User: The target is a PTS EIIB type-3 domain-containing protein from Gammaproteobacteria.

Target sequence: MIKILLISDTGISPQMLAQKMRDDAQARGIDVSIECRSVFDYRECAAEYDAALLAPQSRHHLRECQQSAAAAGKPLACIDPDLFWDLKSAAVLDLALSLLNNP

Starting minibinder: SVEEERIALQIAFWLVFKGLYRRAKAAGNEEAMRAVIENMGRINRVYEAGASPEELERAFRRLVRKVEEVARRN

The two are predicted to dock like this:
Amino acid sequence: MIKILLISDTGISPQMLAQKMRDDAQARGIDVSIECRSVFDYRECAAEYDAALLAPQSRHHLRECQQSAAAAGKPLACIDPDLFWDLKSAAVLDLALSLLNNP
Amino acid sequence: SVEEERIALQIAFWLVFKGLYRRAKAAGNEEAMRAVIENMGRINRVYEAGASPEELERAFRRLVRKVEEVARRN
Repeated sequence: MIKILLISDTGISPQMLAQKMRDDAQARGIDVSIECRSVFDYRECAAEYDAALLAPQSRHHLRECQQSAAAAGKPLACIDPDLFWDLKSAAVLDLALSLLNNP
Repeated sequence: SVEEERIALQIAFWLVFKGLYRRAKAAGNEEAMRAVIENMGRINRVYEAGASPEELERAFRRLVRKVEEVARRN
């Protein structure tokens, strides 16, 4: 099972995106887990996830998250605001999966 | 209930910020686009702090005004 982390320090909208990503993965037959965690938790939990996505409203934490990801040997990307605002969950899921298939 | 009202306000605020972001992007205004994202983060933190519906509305209006000021600058 692929474990994807959505990093955000904010309320309801990250959960909405995560649920739509889970629904998309289920429809595609992809065995993934998608969890939401705080930026402040990421350093301690980065190794638990195969890839992480940083929400755009938390972009000011990007360098810190990149350091934690590198320390754990895990990929991380920031979600494009356009994908986030429109809840383009299929594209966000593809982004996460592409991080795992990095050439 | 009060909590139901707070959640409904958060959804409404998110929709307003989404519209402001789209308008800023159509204008090519990267500073305004960034301001929308930053102020969405701020209102979410006010919500997480337990603000009442009235406090949320006041904070939201202030934050939207800030975004609109940035949008008027080139």

Model: Every structure and change in binding described here is predicted, not measured.

User: What verdict would you give the binder replacement R22K?

Model: Neutral; predicted binding is flat. Lysine keeps the salt bridge that arginine makes from helix 1 to target D86, so either positive side chain seems to serve. The starting sequence remains the working design.

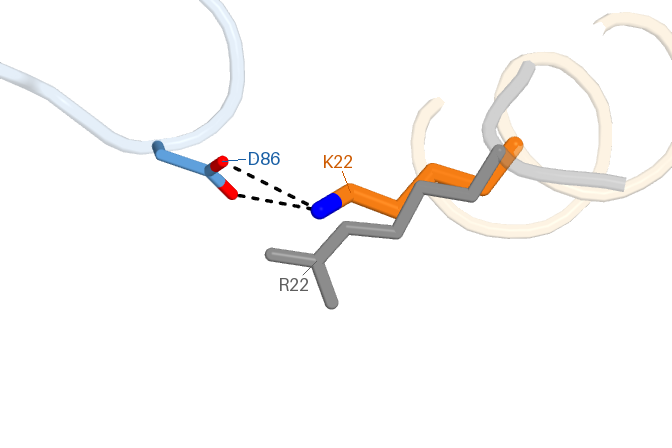
R22K beside target D86, with the old side chain gray, the new one orange and target residues blue. Here and below, any dashes link polar atoms that lie close in one sampled model; the text follows the consensus of the predictions, so the two can differ.

User: Would K18L be considered an affinity-maturing change?

Model: No, it is predicted to erode affinity. K18, in helix 1, lies against target W85 and pairs with target D86. The variant has no reliable pose, but the loss of charge is a plausible cause. K18 stays.

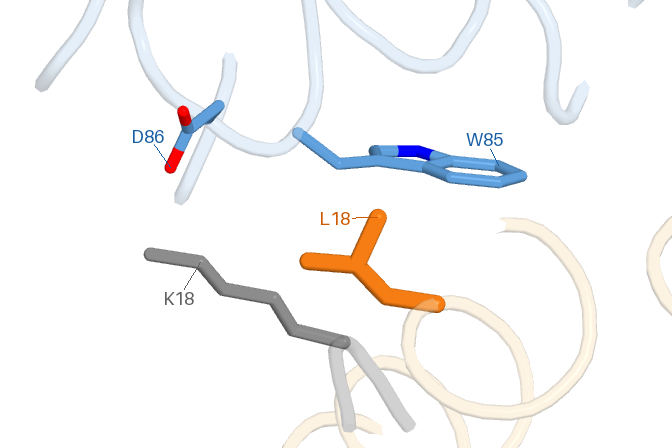
K18L with target W85 and D86.

User: Is G41S/E48T predicted to strengthen or weaken binding?

Model: Neither; predicted binding stays about the same. In helix 2, G41 only grazes target Q57, and E48 target G11. The new S41 and T48 hydrogen-bond to target D9 and T10 respectively, and binder I7 meets target I12. The contacts don't explain the lack of gain, and neither replacement is kept.

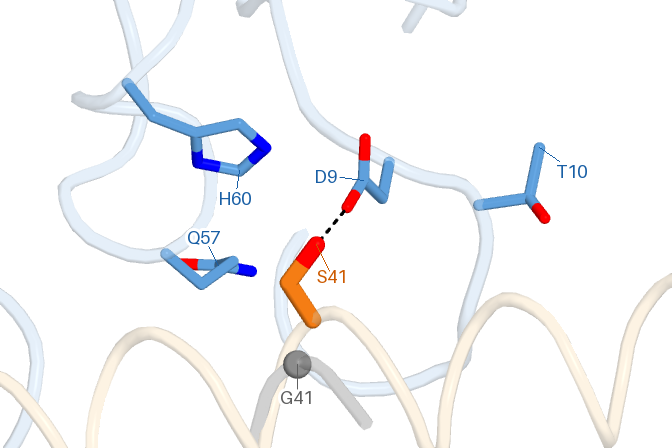
G41S with target D9, T10, Q57 and H60.

User: Is I11V something I'd regret ordering, binding-wise?

Model: Not really; modelled binding is essentially unchanged. The shorter helix 1 side chain lets go of target I12, and binder W14 loses target M16, suggesting that neither contact is crucial. The working design keeps I11.

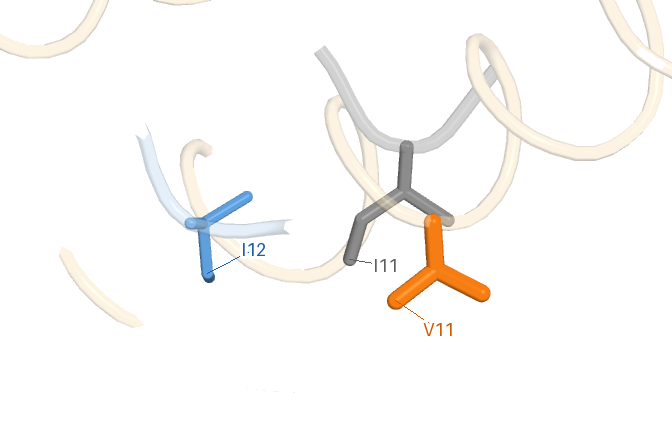
I11V with target I12.

User: Will K18Y let the binder engage the target more strongly?

Model: No, less strongly, by prediction, and its placement is uncertain. Like leucine, tyrosine could in principle rest on target W85 but cannot form the salt bridge to target D86. Both results point to a need for charge, and K18 is retained.

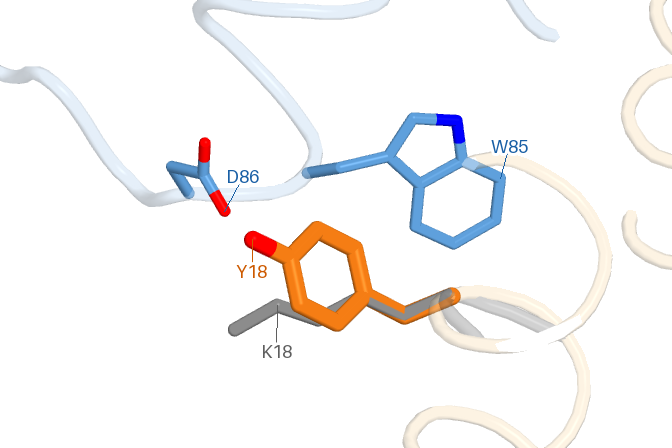
K18Y laid onto the working design's pose, with target W85 and D86.

User: What is your verdict on K25N?

Model: Unfavourable; predicted binding goes down. K25, in helix 1, touches target D82 and forms a salt bridge with it. Asparagine is shorter and neutral, so it probably forfeits that pairing, though there is no dependable pose to check. K25 stays.

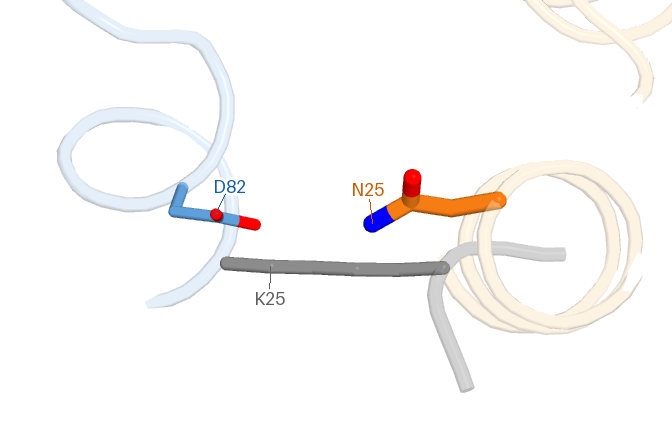
K25N with target D82.

User: Would W14F/E48S count as affinity-maturing?

Model: Yes, it is predicted to mature affinity. In helix 1, the smaller F14 keeps tryptophan's contacts with target S13, W85 and L87 while trading M16 for F84. Where E48 skimmed target G11, S48 hydrogen-bonds to target T10, including its backbone. Binder Q10 and Y47 take over from I11 against target I12, and binder N44 reaches target G11. Neither replacement can be credited alone; both enter the working design.

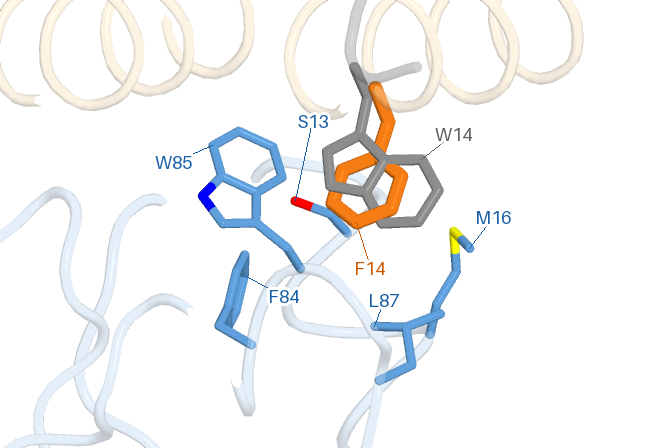
W14F with target S13, M16, F84, W85 and L87.

User: Should Q10I strengthen or weaken binding?

Model: It is predicted to weaken it greatly. Q10, in helix 1, now rests against target I12. Isoleucine might seem a natural partner for that nonpolar residue, yet the variant cannot be placed with confidence. The contacts leave this unexplained, and Q10 stays.

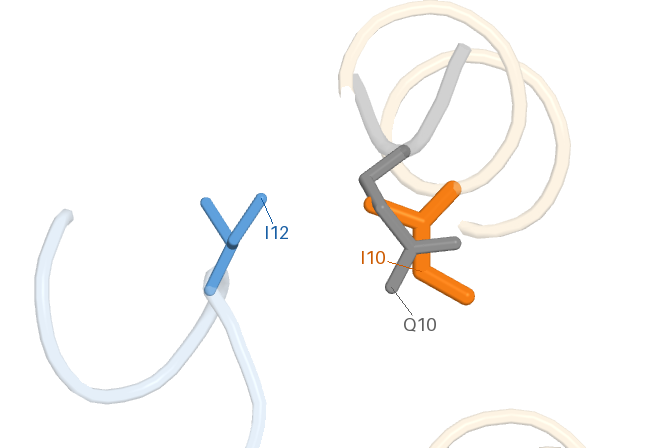
Q10I with target I12.

User: Would I regret ordering E38Y?

Model: No, it improves predicted binding. E38, in helix 2, has no lasting contact with the target, whereas tyrosine lies against target H60. Its broad ring probably extends the interface. Y38 joins the working design.

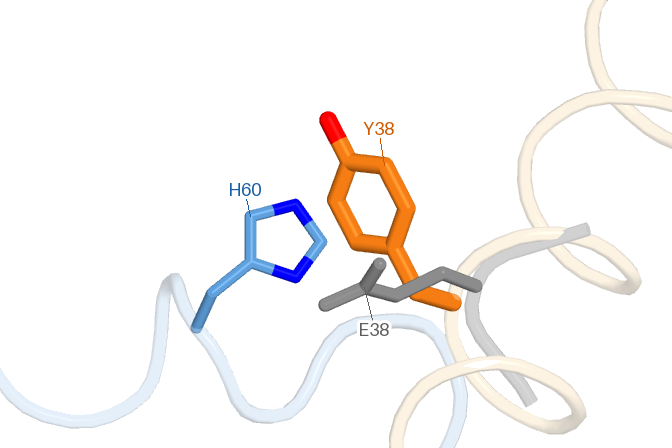
E38Y with target H60.

User: Will I37L make the binder hold the target more strongly?

Model: Yes, more strongly in the predictions. In the working design, I37 of helix 2 touches target P56, Q57 and P81. Leucine keeps these and adds target W85. The two side chains are the same size, so the gain likely comes from shape, with leucine branching farther from the backbone. L37 is carried forward.

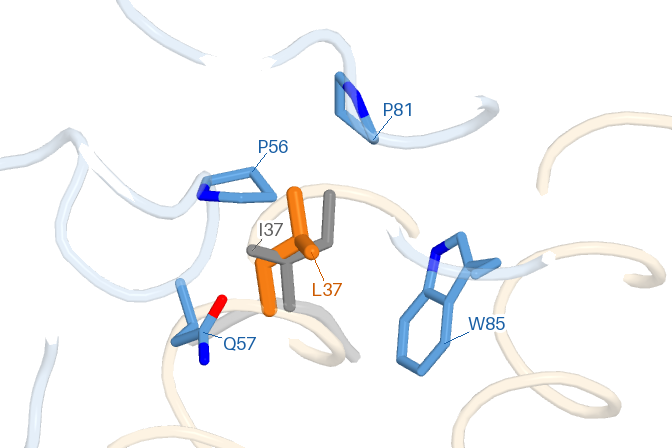
I37L with target P56, Q57, P81 and W85.

User: How would you judge L37Y?

Model: Very unfavourable; predicted binding drops sharply. Tyrosine still meets target Q57 and W85, even hydrogen-bonding to the latter, but loses P56 and P81. Binder Y38 also leaves target H60, and binder I7 leaves target I12. The ring may be too bulky here, shifting the binder. L37 stays.

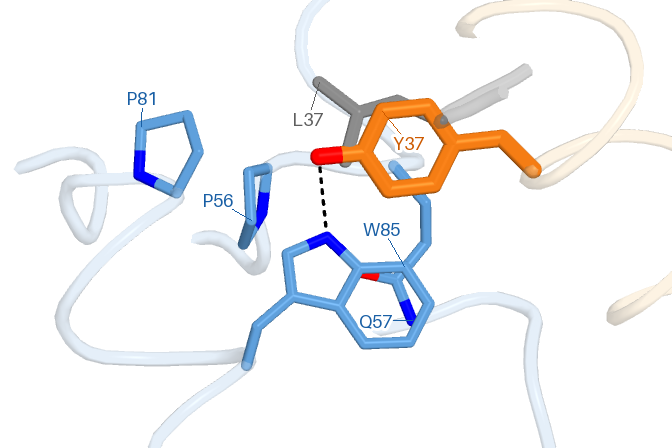
L37Y with target P56, Q57, P81 and W85.

User: Is Y21I an affinity-maturing replacement?

Model: No, it severely erodes predicted affinity. Y21, in helix 1, sits against target P81 and W85. A shorter, branched side chain probably cannot cover them as the ring does, although no trustworthy pose emerges to show it. Y21 is retained.

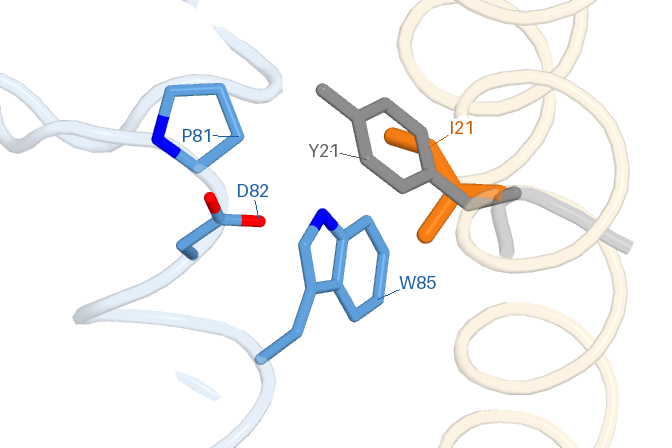
Y21I with target P81, D82 and W85.

User: Is N44F expected to strengthen or weaken binding?

Model: It is expected to weaken it greatly. N44, in helix 2, touches target D9 and G11 and hydrogen-bonds to D9. Phenylalanine gives up D9 and lies against target G11, S13, P14 and Q57. A small polar residue apparently suits this target loop better than a large nonpolar one, and N44 stays.

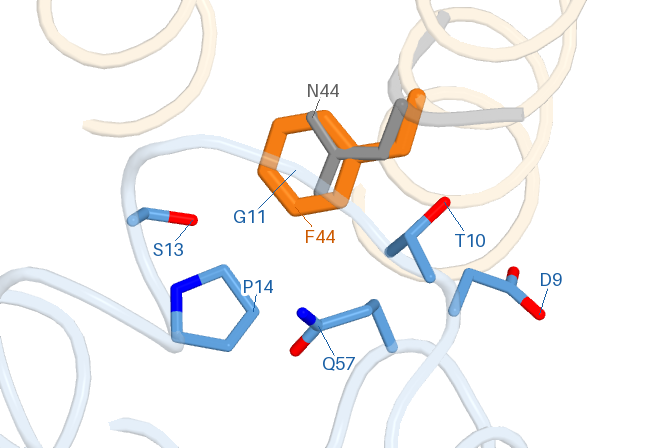
N44F with target D9, T10, G11, S13, P14 and Q57.

User: Is F17Q an order I'd regret?

Model: Not really; computed binding is about the same. Glutamine leans on target W85 from helix 1 just as phenylalanine does, so a ring seems optional here. The working design keeps F17.

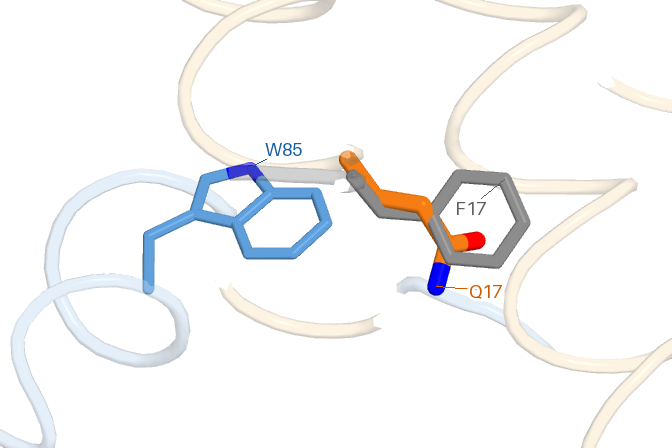
F17Q with target W85.

User: Will F17W/N44R let the design engage the target more strongly?

Model: No, it is predicted to engage far less strongly. W17 preserves the contact with target W85. R44 touches target T10 and G11 and hydrogen-bonds to S13, but loses asparagine's bond to target D9. Binder Q10 and Y47 also come away from target I12. The N44F result makes bulk at position 44 a suspect, but W17 may contribute. Neither is kept.

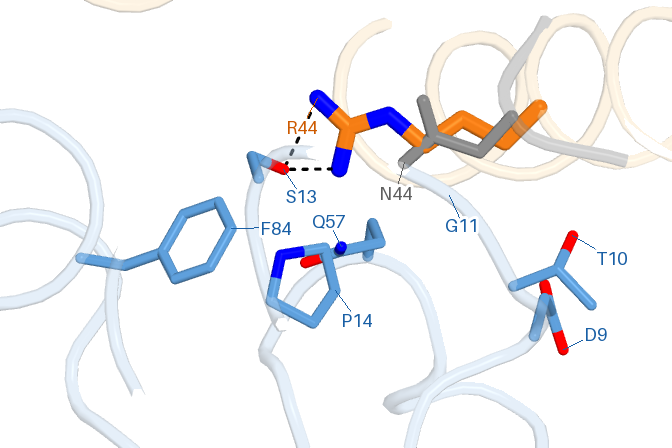
N44R with target D9, T10, G11, S13, P14, Q57 and F84.

User: What verdict would you give M40Y?

Model: Very favourable; predicted binding rises sharply. M40, in helix 2, contacts target Q57, F84 and W85. Tyrosine keeps Q57 and W85 and hydrogen-bonds to target S13, so a ring with a polar tip seems to suit this mixed surface. Binder K18 and S48 gain hydrogen bonds to the target backbone at W85 and G11 respectively. Binder I7 and V36 lose target I12 and W85 respectively, and binder N44 loses its hydrogen bond to target D9, suggesting that this bond is dispensable. Y40 enters the working design.

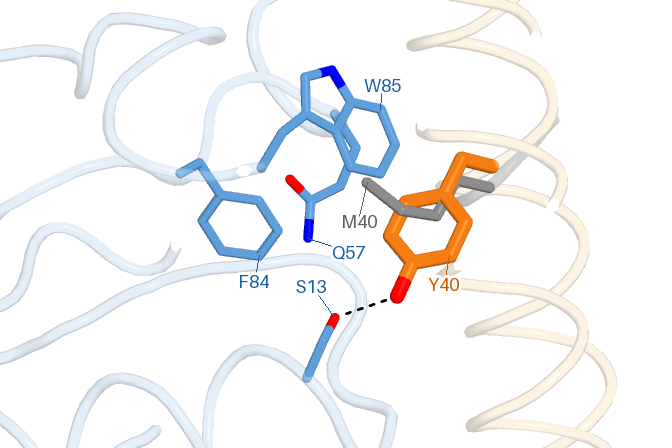
M40Y with target S13, Q57, F84 and W85.

User: Which design is best overall?

Model: The one carrying W14F/I37L/E38Y/M40Y/E48S. It is predicted to bind far better than the start, with a confidently modelled interface.

Its sequence: SVEEERIALQIAFFLVFKGLYRRAKAAGNEEAMRAVLYNYGRINRVYSAGASPEELERAFRRLVRKVEEVARRN

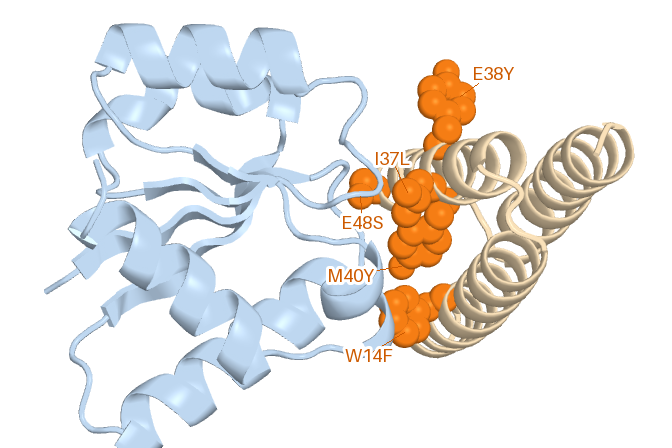
The whole final complex, with the target pale blue, the binder pale orange and side chains that differ from the start as orange spheres.

User: What does this target want from a binder?

Model: The predictions favour surrounding target W85, here with binder F14, F17, K18, Y21, L37 and Y40. They prefer tyrosine at 21 and 40 and leucine at 37, while 17 also accepts glutamine. Binder Y38 extends the packing to target H60.

They also favour positive side chains at binder 18 and 22, facing target D86, and at 25, facing target D82; arginine or lysine serves at 22. Along the target's D9 to G11 loop, small polar residues fare best, namely binder N44 and S48, though S48 is assessed only together with F14. Nearby, binder R45 pairs with target D9, and binder Q10 and Y47 cover target I12.

On the binder, the predictions argue against removing the charge at 18 or 25, isoleucine at 10 or 21, tyrosine at 37, and bulky side chains at 44.